# A nanobody at the surface of a Pseudomonas MaoC-like protein

The target was a MaoC-like domain-containing protein from Pseudomonas.

Target sequence: MHRQFNETDLENWARFSADRNPVHFDTDFATANGHSGRIVHGMLAMMPLKNHLANEATECDQPREIKLHLKHAIGLNQQVSYTSAPPQRLKVSSEGKTLYSGCAKPGINPDILAVAAQARKRPILERFSAQALHEQHALLQRTIDSEVHPAVYWDAILFSIYIEDNRKTALASDVQRFLAGEGISELQPYIVYQVSHTLSLIQVQWQGLDSQDFESIHYSVTGKDLIRVNNSIFGSVVFMLYHHDQPLVAVEMGLIANLLEQQT

Starting nanobody, numbered sequentially rather than by an antibody scheme: QLQLQESGPGLVKPSETLSLTCTVSGGSVKSEFFFWGWIRQPPGKGLEWIGHIDNDGDTDYNPSLENRVTISVDTSKNQFSLKLSSVTAADTAVYYCARDIPMIPGTQHRGQGTLVTVSS

Predicted structure:
């Protein structure tokens, strides 16, 4: 399976997710941060593989954990290949170089269920009207050539909640609070990268969006502790999606806030 | 403070296996955010990436070397290692162990390096 991502693809994903990190849209910003040019959103680049594996999980009626490490940036218009290698290794590669790697395993890690259970469940309708959920689905469908699997749709919705929370209050406020505790200026510039993603397909049989009872959909979010190592602040966020209080999908994202050189 | 220390024989005979160990202090090879790798610099040449390993044991190697390279981790000793088989004089280089986050340019932390000479 081969793919490349152009500006239209990035814009469509940004419309869905509100992820407008300048590293994806501003060539000067990307090169100032050591990239050869604009880079593709990690969530966008992982989506074809997630959708393929989610469809397999549904076909085989088998819960599955998909874990990916985003090792290297994928450039705008760079052609990539999606491959599976024994034993159940996943790769996103270009010209023999591995850019993303990971694995897919049958079953669900019980630790993710335990972490997610610590957080309060919130109705999805507090964040999106039913109409907005349908509009978001149509936006996402333009991003992928095949029909979007429901688990991949909800994975993307949970990511968009993360982006909204971090622009307004959550991670940006947590990072600012952490920096203050370390005695670092509140004006310290930083950039956030996603460096890992774990999608846990707990239930693999789903109804389509037209028949989904959104009033029964809830989510929870829990942040893990922030850790500073040199110029980087590490953290992760765990989301769980529920239907009638039953877990459907869990998402863990590994994130790094990389401190930028101070402006004089 | 992170310290990376290379150790191993400085002289290896042709056709033998080059074996190096990197001892990590001030950090953990179990970290889910870092990659632990090896780089070399042959005399008068640029740096050449050899490969890396993550906390799940996933390795990625330079395609030009992948048939001769093994990188492994020993979490009980907080160490990771390089084995390069069937060496020739072309494998003479300064070898560095490193920790990095490849997604983020400029995050590499290298050890001091150790010269390995391949000679009869």
């Amino acid at each position: 399976m081969h793919r490349q991502f152009n500006e239209t693809d990035l814009e469509n994903w940004a419309r869905f997710s509100a992820d407008r990190n300048p590293v994806h849209f501003d060539t000067d910003f990307a090169t100032a941060n050591g990239h050869s040019g604009r880079i593709v959103h990690g969530m966008l680049a992982m989506m074809p593989l997630k959708n393929h594996l989610a469809n397999e999980a549904t076909e085989c009626d088998q819960p599955r954990e998909i874990k990916l490490h985003l090792k290297h940036a994928i450039g705008l218009n760079q052609q990539v290949s999606y491959t599976s290698a024994p034993p159940q290794r996943l790769k996103v590669s270009s010209e023999g170089k591995t850019l993303y790697s990971g694995c897919a395993k049958p079953g669900i890690n019980p630790d993710i269920l335990a972490v997610a259970a610590q957080a309060r469940k919130r109705p999805i309708l507090e964040r999106f009207s039913a109409q907005a959920l349908h509009e978001q689905h149509a936006l996402l469908q333009r991003t992928i050539d095949s029909e979007v699997h429901p688990a991949v749709y909800w994975d993307a919705i949970l990511f968009s909640i993360y982006i909204e929370d971090n622009r307004k209050t959550a991670l940006a406020s947590d990072v600012q609070r952490f920096l203050a505790g370390e005695g670092i200026s509140e004006l310290q510039p930083y950039i956030v990268y996603q460096v890992s993603h774990t999608l846990s397909l707990i239930q693999v049989q789903w109804q389509g969006l037209d028949s989904q009872d959104f009033e029964s959909i809830h989510y929870s979010v829990t942040g893990k502790d922030l850790i500073r190592v040199n110029n980087s602040i590490f953290g992760s966020v765990v989301f769980m999606l529920y239907h009638h209080d039953q877990p459907l999908v869990a998402v863990e994202m590994g994130l790094i806030a990389n401190l930028l050189e101070q402006q004089t | 403070q992170l310290q990376l220390q290379e150790s191993g024989p400085g002289l290896v005979k042709p056709s033998e296996t080059l074996s190096l160990t990197c001892t990590v202090s001030g950090g953990s090879v179990k970290s889910e955010f870092f990659f632990w790798g090896w780089i070399r610099q042959p005399p008068g040449k640029g740096l050449e990436w050899i490969g890396h390993i993550d906390n799940d044991g996933d390795t990625d190697y330079n395609p030009s070397l992948e048939n001769r390279v093994t990188i492994s981790v020993d979490t009980s000793k907080n160490q990771f290692s390089l084995k390069l088989s069937s060496v020739t004089a072309a494998d003479t280089a300064v070898y560095y162990c490193a920790r990095d986050i490849p997604m983020i340019p400029g995050t590499q932390h290298r050890g001091q390096g150790t010269l390995v000479t391949v000679s009869s």

All structures and binding effects described here were computed, and none was measured.

## The CDR3 loop and the CDR1 aromatics

The first round tested Met103Glu in CDR3. The methionine lay against target Leu70, Lys71, His72, Ala73, Tyr193 and Val195, with a backbone-to-backbone hydrogen bond to Lys71. The prediction classed the mutant as strongly affinity-reducing relative to the start. It could not be placed reliably on the target, plausibly because a carboxylate is costly to bury among largely nonpolar groups.

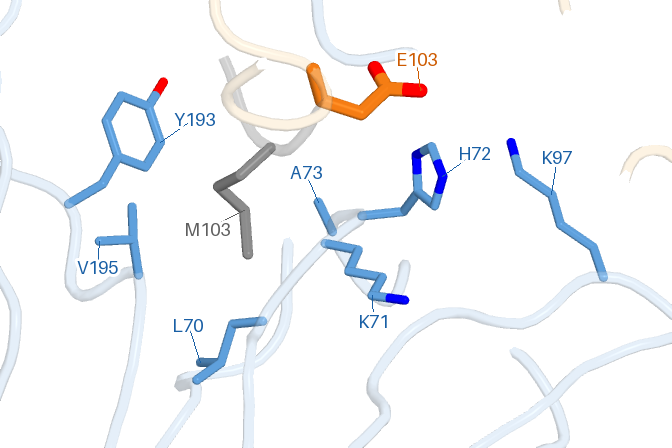
Met103Glu, with the old side chain in gray, the new one in orange and target residues, including Leu70, Tyr193 and Val195, in blue. The close-ups each come from a single predicted structure, whose polar contacts are dashed; the text counts only contacts that most of the models share.

Round two combined Phe33Met, Phe34Trp and Phe35His in CDR1. Binder Phe33 had touched target Val195, Phe234 and Gly254; Phe34, target Val229 and Phe234; and Phe35, target His69 and Lys71. The variant was predicted to underperform the running best, still the starting design. Tryptophan kept both partners, but methionine retained only Phe234 and histidine only Lys71, which also lost its hydrogen bond to binder His52. Sparser packing may have been responsible, though no single substitution could be blamed.

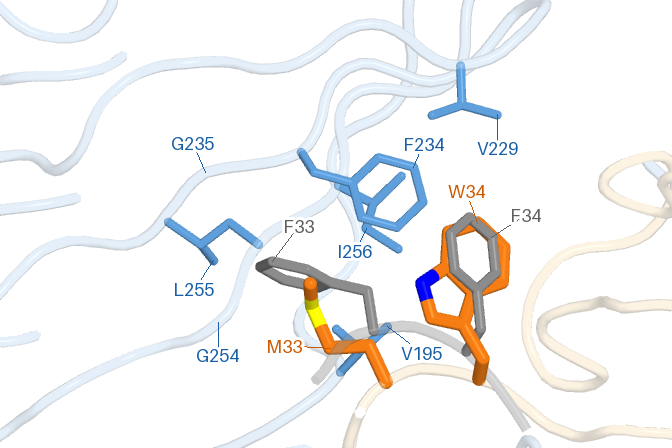
Phe33Met and Phe34Trp, shown with target Val195, Val229, Phe234 and Gly254.

Round three paired Phe35Leu with Met103Gly, removing the ring beside target His69 and Lys71 and the side chain that reached target Tyr193 and Val195. The computed verdict was probably a worse binder. Leucine touched only Lys71, and glycine kept only the backbone hydrogen bond. New salt bridges from binder Asp54 and Asp58 to target Lys71 apparently could not repay the lost packing.

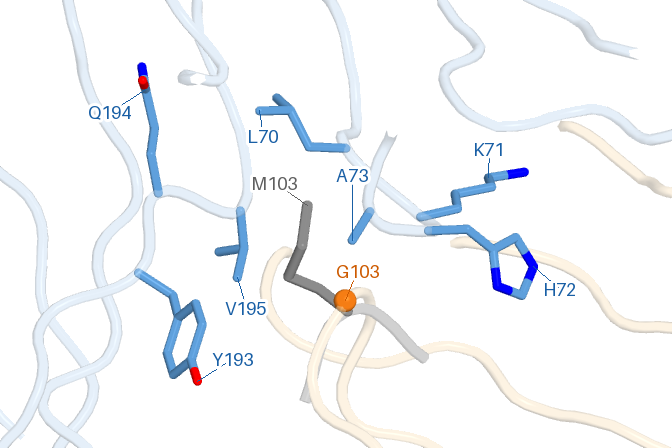
Met103Gly, shown with target Leu70, Lys71, His72, Tyr193 and Val195.

Round four made Arg99Asp, Ile104Thr and Pro105Thr. The arginine had grazed target Val229 and Asn230, the isoleucine had rested on target Tyr193, Ile256 and Asn258, and the proline on target Gly34 and His35. When these substitutions entered the running best, predicted binding was weakened. The nanobody shifted, and none of the new residues held a lasting contact, suggesting that the more polar loop was poorly anchored.

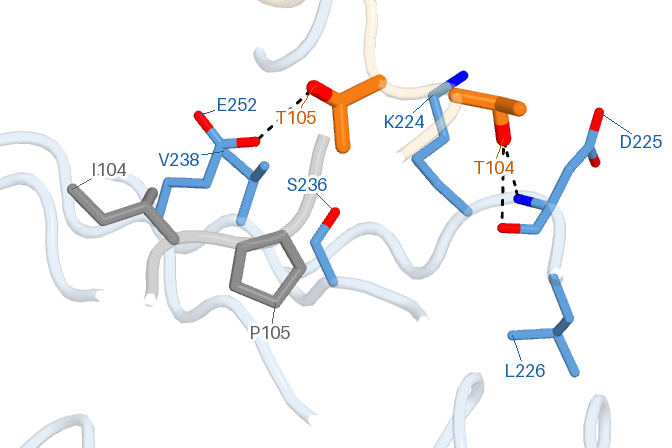
Ile104Thr and Pro105Thr, with the old binder laid onto the new pose and target Lys224, Leu226, Val238 and Glu252 drawn.

Round five tested Phe35Thr alone, again replacing the ring against target His69 and Lys71. Set against the running best, the variant was superior in predicted binding and took its place. Threonine touched only Lys71, while binder Pro102 exchanged target His72 for Val195. A smaller residue may have let CDR3 settle differently, although the contacts did not clearly explain the gain.

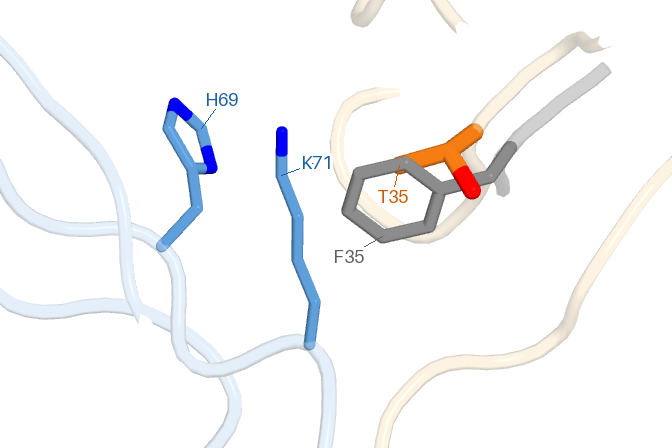
Phe35Thr, shown with target His69 and Lys71.

Round six added Phe34Tyr, Ile101Ser and Pro105His to the Thr35 design. The phenylalanine had contacted target Val229 and Phe234, the isoleucine that same Phe234, and the proline target Gly34 and His35. This mutant was predicted to be strongly affinity-reducing and was set aside. No dependable binding arrangement emerged. Added polarity around target Phe234 was one possible cause, but the three effects could not be separated.

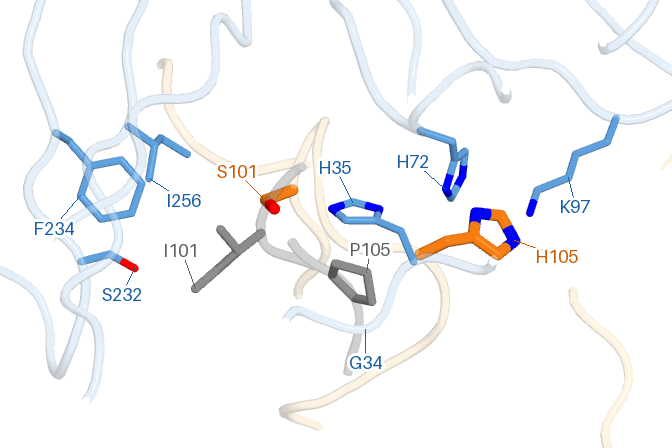
Pro105His and Ile101Ser, with the variant laid onto the earlier design's pose near target Gly34, His35, Phe234 and Ile256.

## CDR1 near target Glu252

Round seven brought together Glu32Ile, Thr35Leu and, in CDR2, Gly57Glu. Binder Glu32 had sat near the like charge of target Glu252, the threonine had touched target Lys71, and the glycine had no regular partner. The variant was predicted to outperform the running best, and all three substitutions were carried forward.

The new isoleucine brushed target His69 and Ser196, leucine stayed on target Lys71, and glutamate just reached target Arg89. Binder Phe33 gained packing on target Val195 and Gly254, and binder Thr59 a backbone hydrogen bond to target Lys91. Relief of charge repulsion was a reasonable explanation, though it was not tested alone.

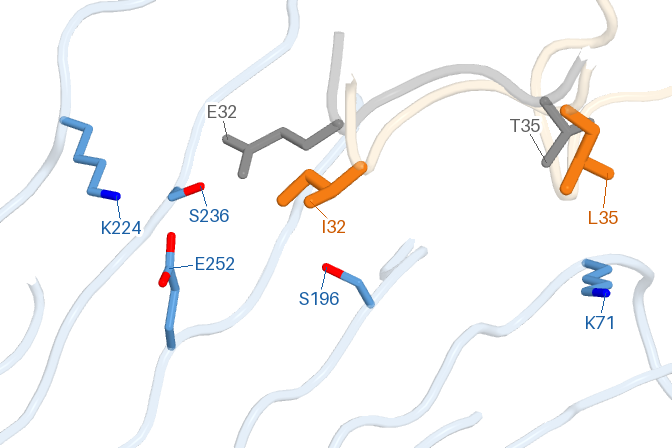
Glu32Ile and Thr35Leu, shown with target Lys71, Ser196 and Glu252.

## The tip of CDR3

Round eight introduced Met103Pro, Ile104Thr and Pro105Thr. The old residues together covered a target surface that included Leu70, Tyr193, Val195, Ile256, Gly34 and His35. The prediction marked this as probably a worse binder. Proline touched only target His72 and Tyr193, and the backbone hydrogen bond to target Lys71 disappeared, consistent with proline having no amide hydrogen. Between them, the threonines managed only a faint contact with target Asn258, so lost packing probably contributed too.

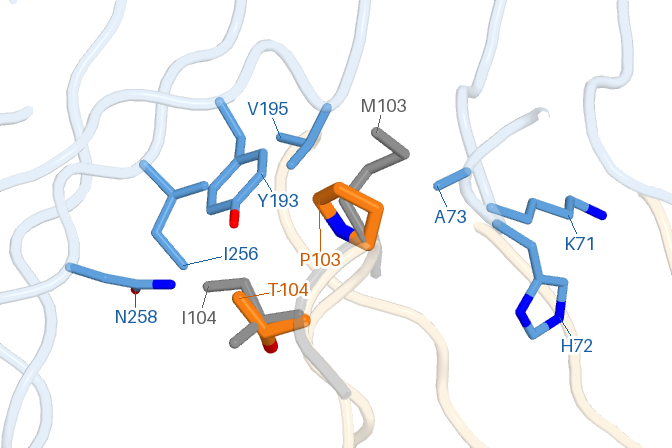
Met103Pro and Ile104Thr, shown with target Lys71, His72, Tyr193, Ile256 and Asn258.

Round nine tried Pro105Ile, where the proline had met target Gly34 and His35. With this substitution, predicted binding was left essentially unchanged, and proline was retained. Isoleucine kept only the Gly34 contact, and binder Phe33 slipped off target Val195. The proline ring therefore seemed replaceable by at least one other nonpolar side chain.

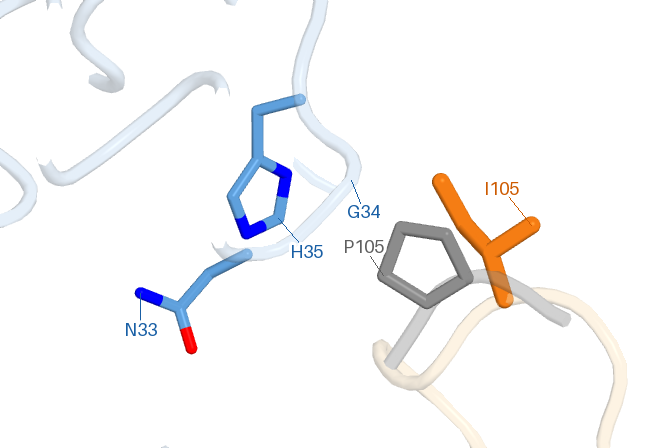
Pro105Ile, shown with target Asn33, Gly34 and His35.

Round ten combined Pro102Gln and Met103Trp. The proline had lain against target Lys71 and Val195, and the methionine against target Leu70, His72, Ala73, Tyr193 and Val195. Beside the running best, the variant's modelled binding was far inferior. Glutamine hydrogen-bonded to target His72. Tryptophan kept much of the packing and hydrogen-bonded to the backbone of target Leu70, but the backbone bond to target Lys71 was gone. Binder Ile104 and Pro105 also lost some contact, suggesting that the bulkier pair distorted the loop's fit.

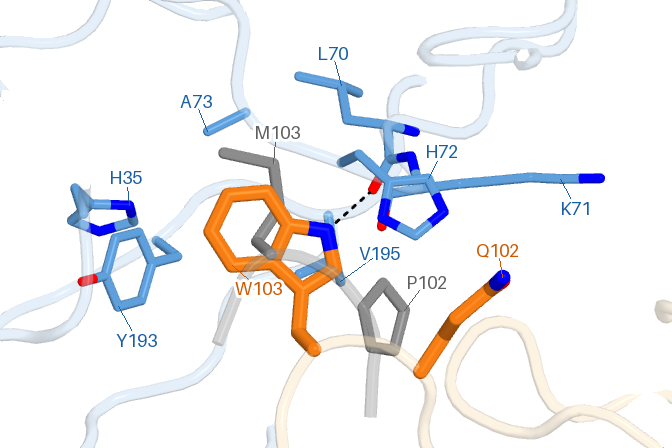
Met103Trp and Pro102Gln, shown with target Leu70, Lys71, His72 and Tyr193.

Round eleven made Pro102Leu and Gln108Glu, replacing the same proline on target Lys71 and Val195 and a glutamine with no persistent contact. The mutant was classed as affinity-enhancing in the prediction and became the running best. Leucine kept the proline's partners, glutamate remained unengaged, and a hydrogen bond to target His69 passed from binder Asp56 to Asp54. A more flexible loop or added negative charge may have helped, but the contacts left the cause open.

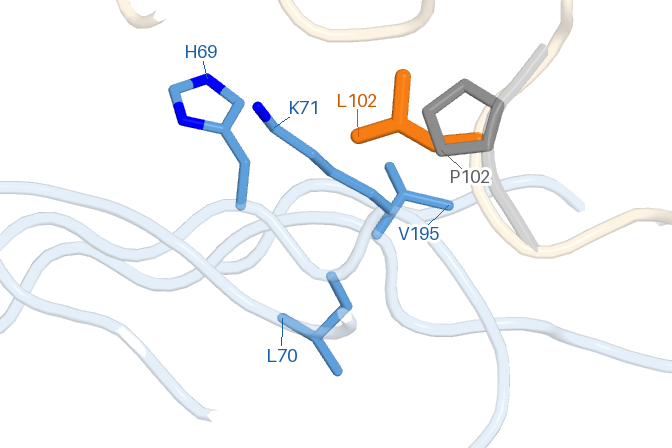
Pro102Leu, shown with target His69, Leu70, Lys71 and Val195.

## CDR2 and the target's basic patch

Round twelve paired Asp56Glu with Leu102Lys. The aspartate had touched target His69 and formed a salt bridge with target Lys67, while the leucine lay on target Lys71 and Val195. The variant was computed to outperform the running best, and both substitutions were kept. Glutamate preserved the aspartate's contacts and added a salt bridge to target Lys105, perhaps thanks to its extra methylene. Lysine packed where leucine had, presumably through its aliphatic stem. Together they apparently outweighed the loss of hydrogen bonds from binder Asp54 and Asn55 to target His69.

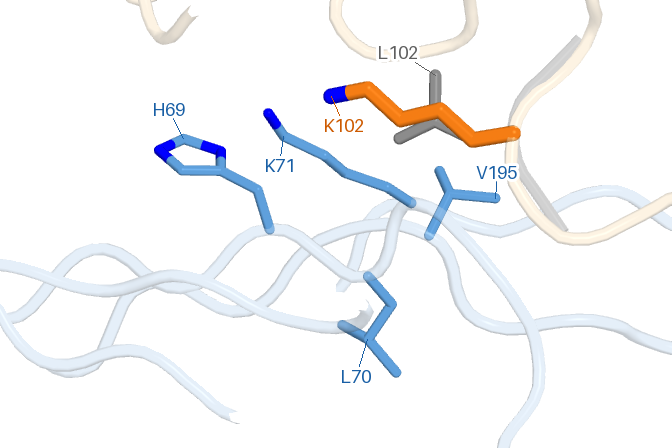
Leu102Lys, shown with target His69, Leu70, Lys71 and Val195.

Round thirteen tested Phe34Trp, Glu56His and Thr59Asp. The phenylalanine had rested on target Phe234, the glutamate had bridged target Lys67 and Lys105, and the threonine had skimmed target Lys71 and Lys91. By prediction, this was probably a far worse binder. Tryptophan added target Val229 and aspartate paired with target Arg89, but histidine held no stable contact. Losing the glutamate's salt bridges was a likely cause, although Phe34Trp, also present in round two, may have shared the blame.

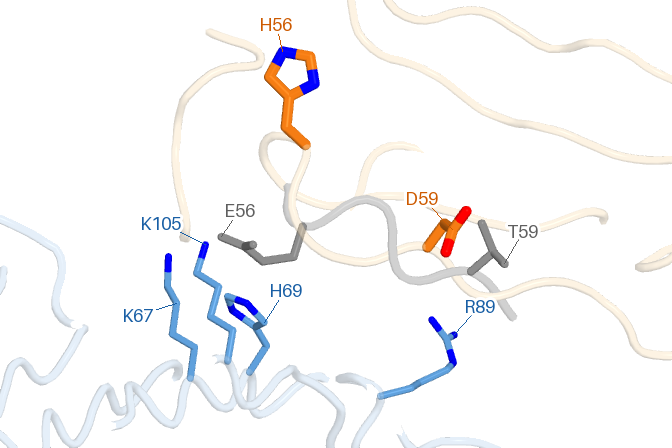
Glu56His and Thr59Asp, shown with target Lys67, His69, Arg89 and Lys105.

Round fourteen made Asp58Glu. The aspartate had formed salt bridges with target Lys71 and Arg89 and a hydrogen bond with target Ser101. Introducing glutamate left predicted binding about the same, and the running best stood. The new side chain kept those interactions and added packing on Arg89, while binder Phe33 lost touch with target Leu255. Extra length seemingly offered little where aspartate already reached its partners.

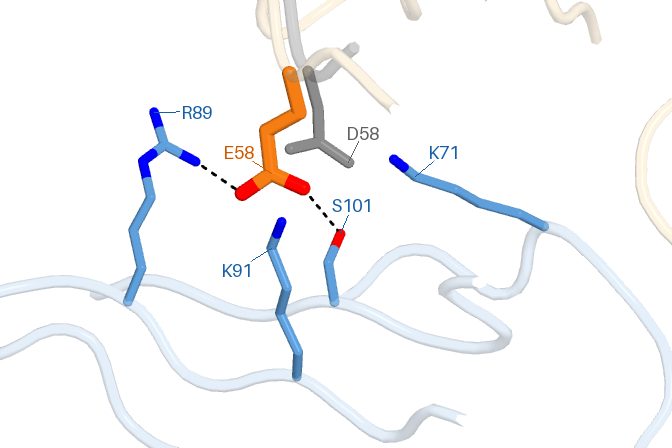
Asp58Glu, shown with target Lys71, Arg89, Lys91 and Ser101.

## The interface as a whole

The best design came from round twelve and was predicted to bind far better than the start, with a confidently modelled interface. Its net substitutions were Glu32Ile, Phe35Leu, Asp56Glu, Gly57Glu, Pro102Lys and Gln108Glu.

Final sequence: QLQLQESGPGLVKPSETLSLTCTVSGGSVKSIFFLWGWIRQPPGKGLEWIGHIDNEEDTDYNPSLENRVTISVDTSKNQFSLKLSSVTAADTAVYYCARDIKMIPGTEHRGQGTLVTVSS

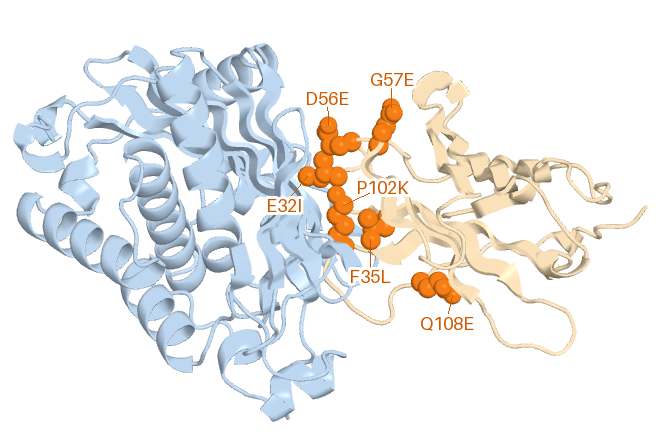
The final complex, with the target in pale blue, the binder in pale orange and the side chains that differ from the start as orange spheres.

The predictions favored a nonpolar core flanked by acidic residues. Binder Met103 lay among target Leu70, Tyr193 and Val195 with its backbone bonded to target Lys71, and every variant that replaced it fared worse. Binder Phe33, Phe34 and Ile101 gathered around target Phe234, while binder Ile104 covered target Tyr193 and Ile256. In CDR2, the favored arrangement was a glutamate at 56 reaching target Lys67 and Lys105, and either acid at 58 facing target Lys71 and Arg89.

Elsewhere on the binder, the predictions favored something smaller than phenylalanine at 35 and accepted proline or isoleucine at 105. On the evidence of combined substitutions only, they preferred an uncharged residue at 32 and a side chain with an aliphatic stretch at 102. They argued against a charge at 103, against variants that broke its backbone hydrogen bond or removed the acid at 56, and against trading the isoleucines of CDR3 for small polar residues.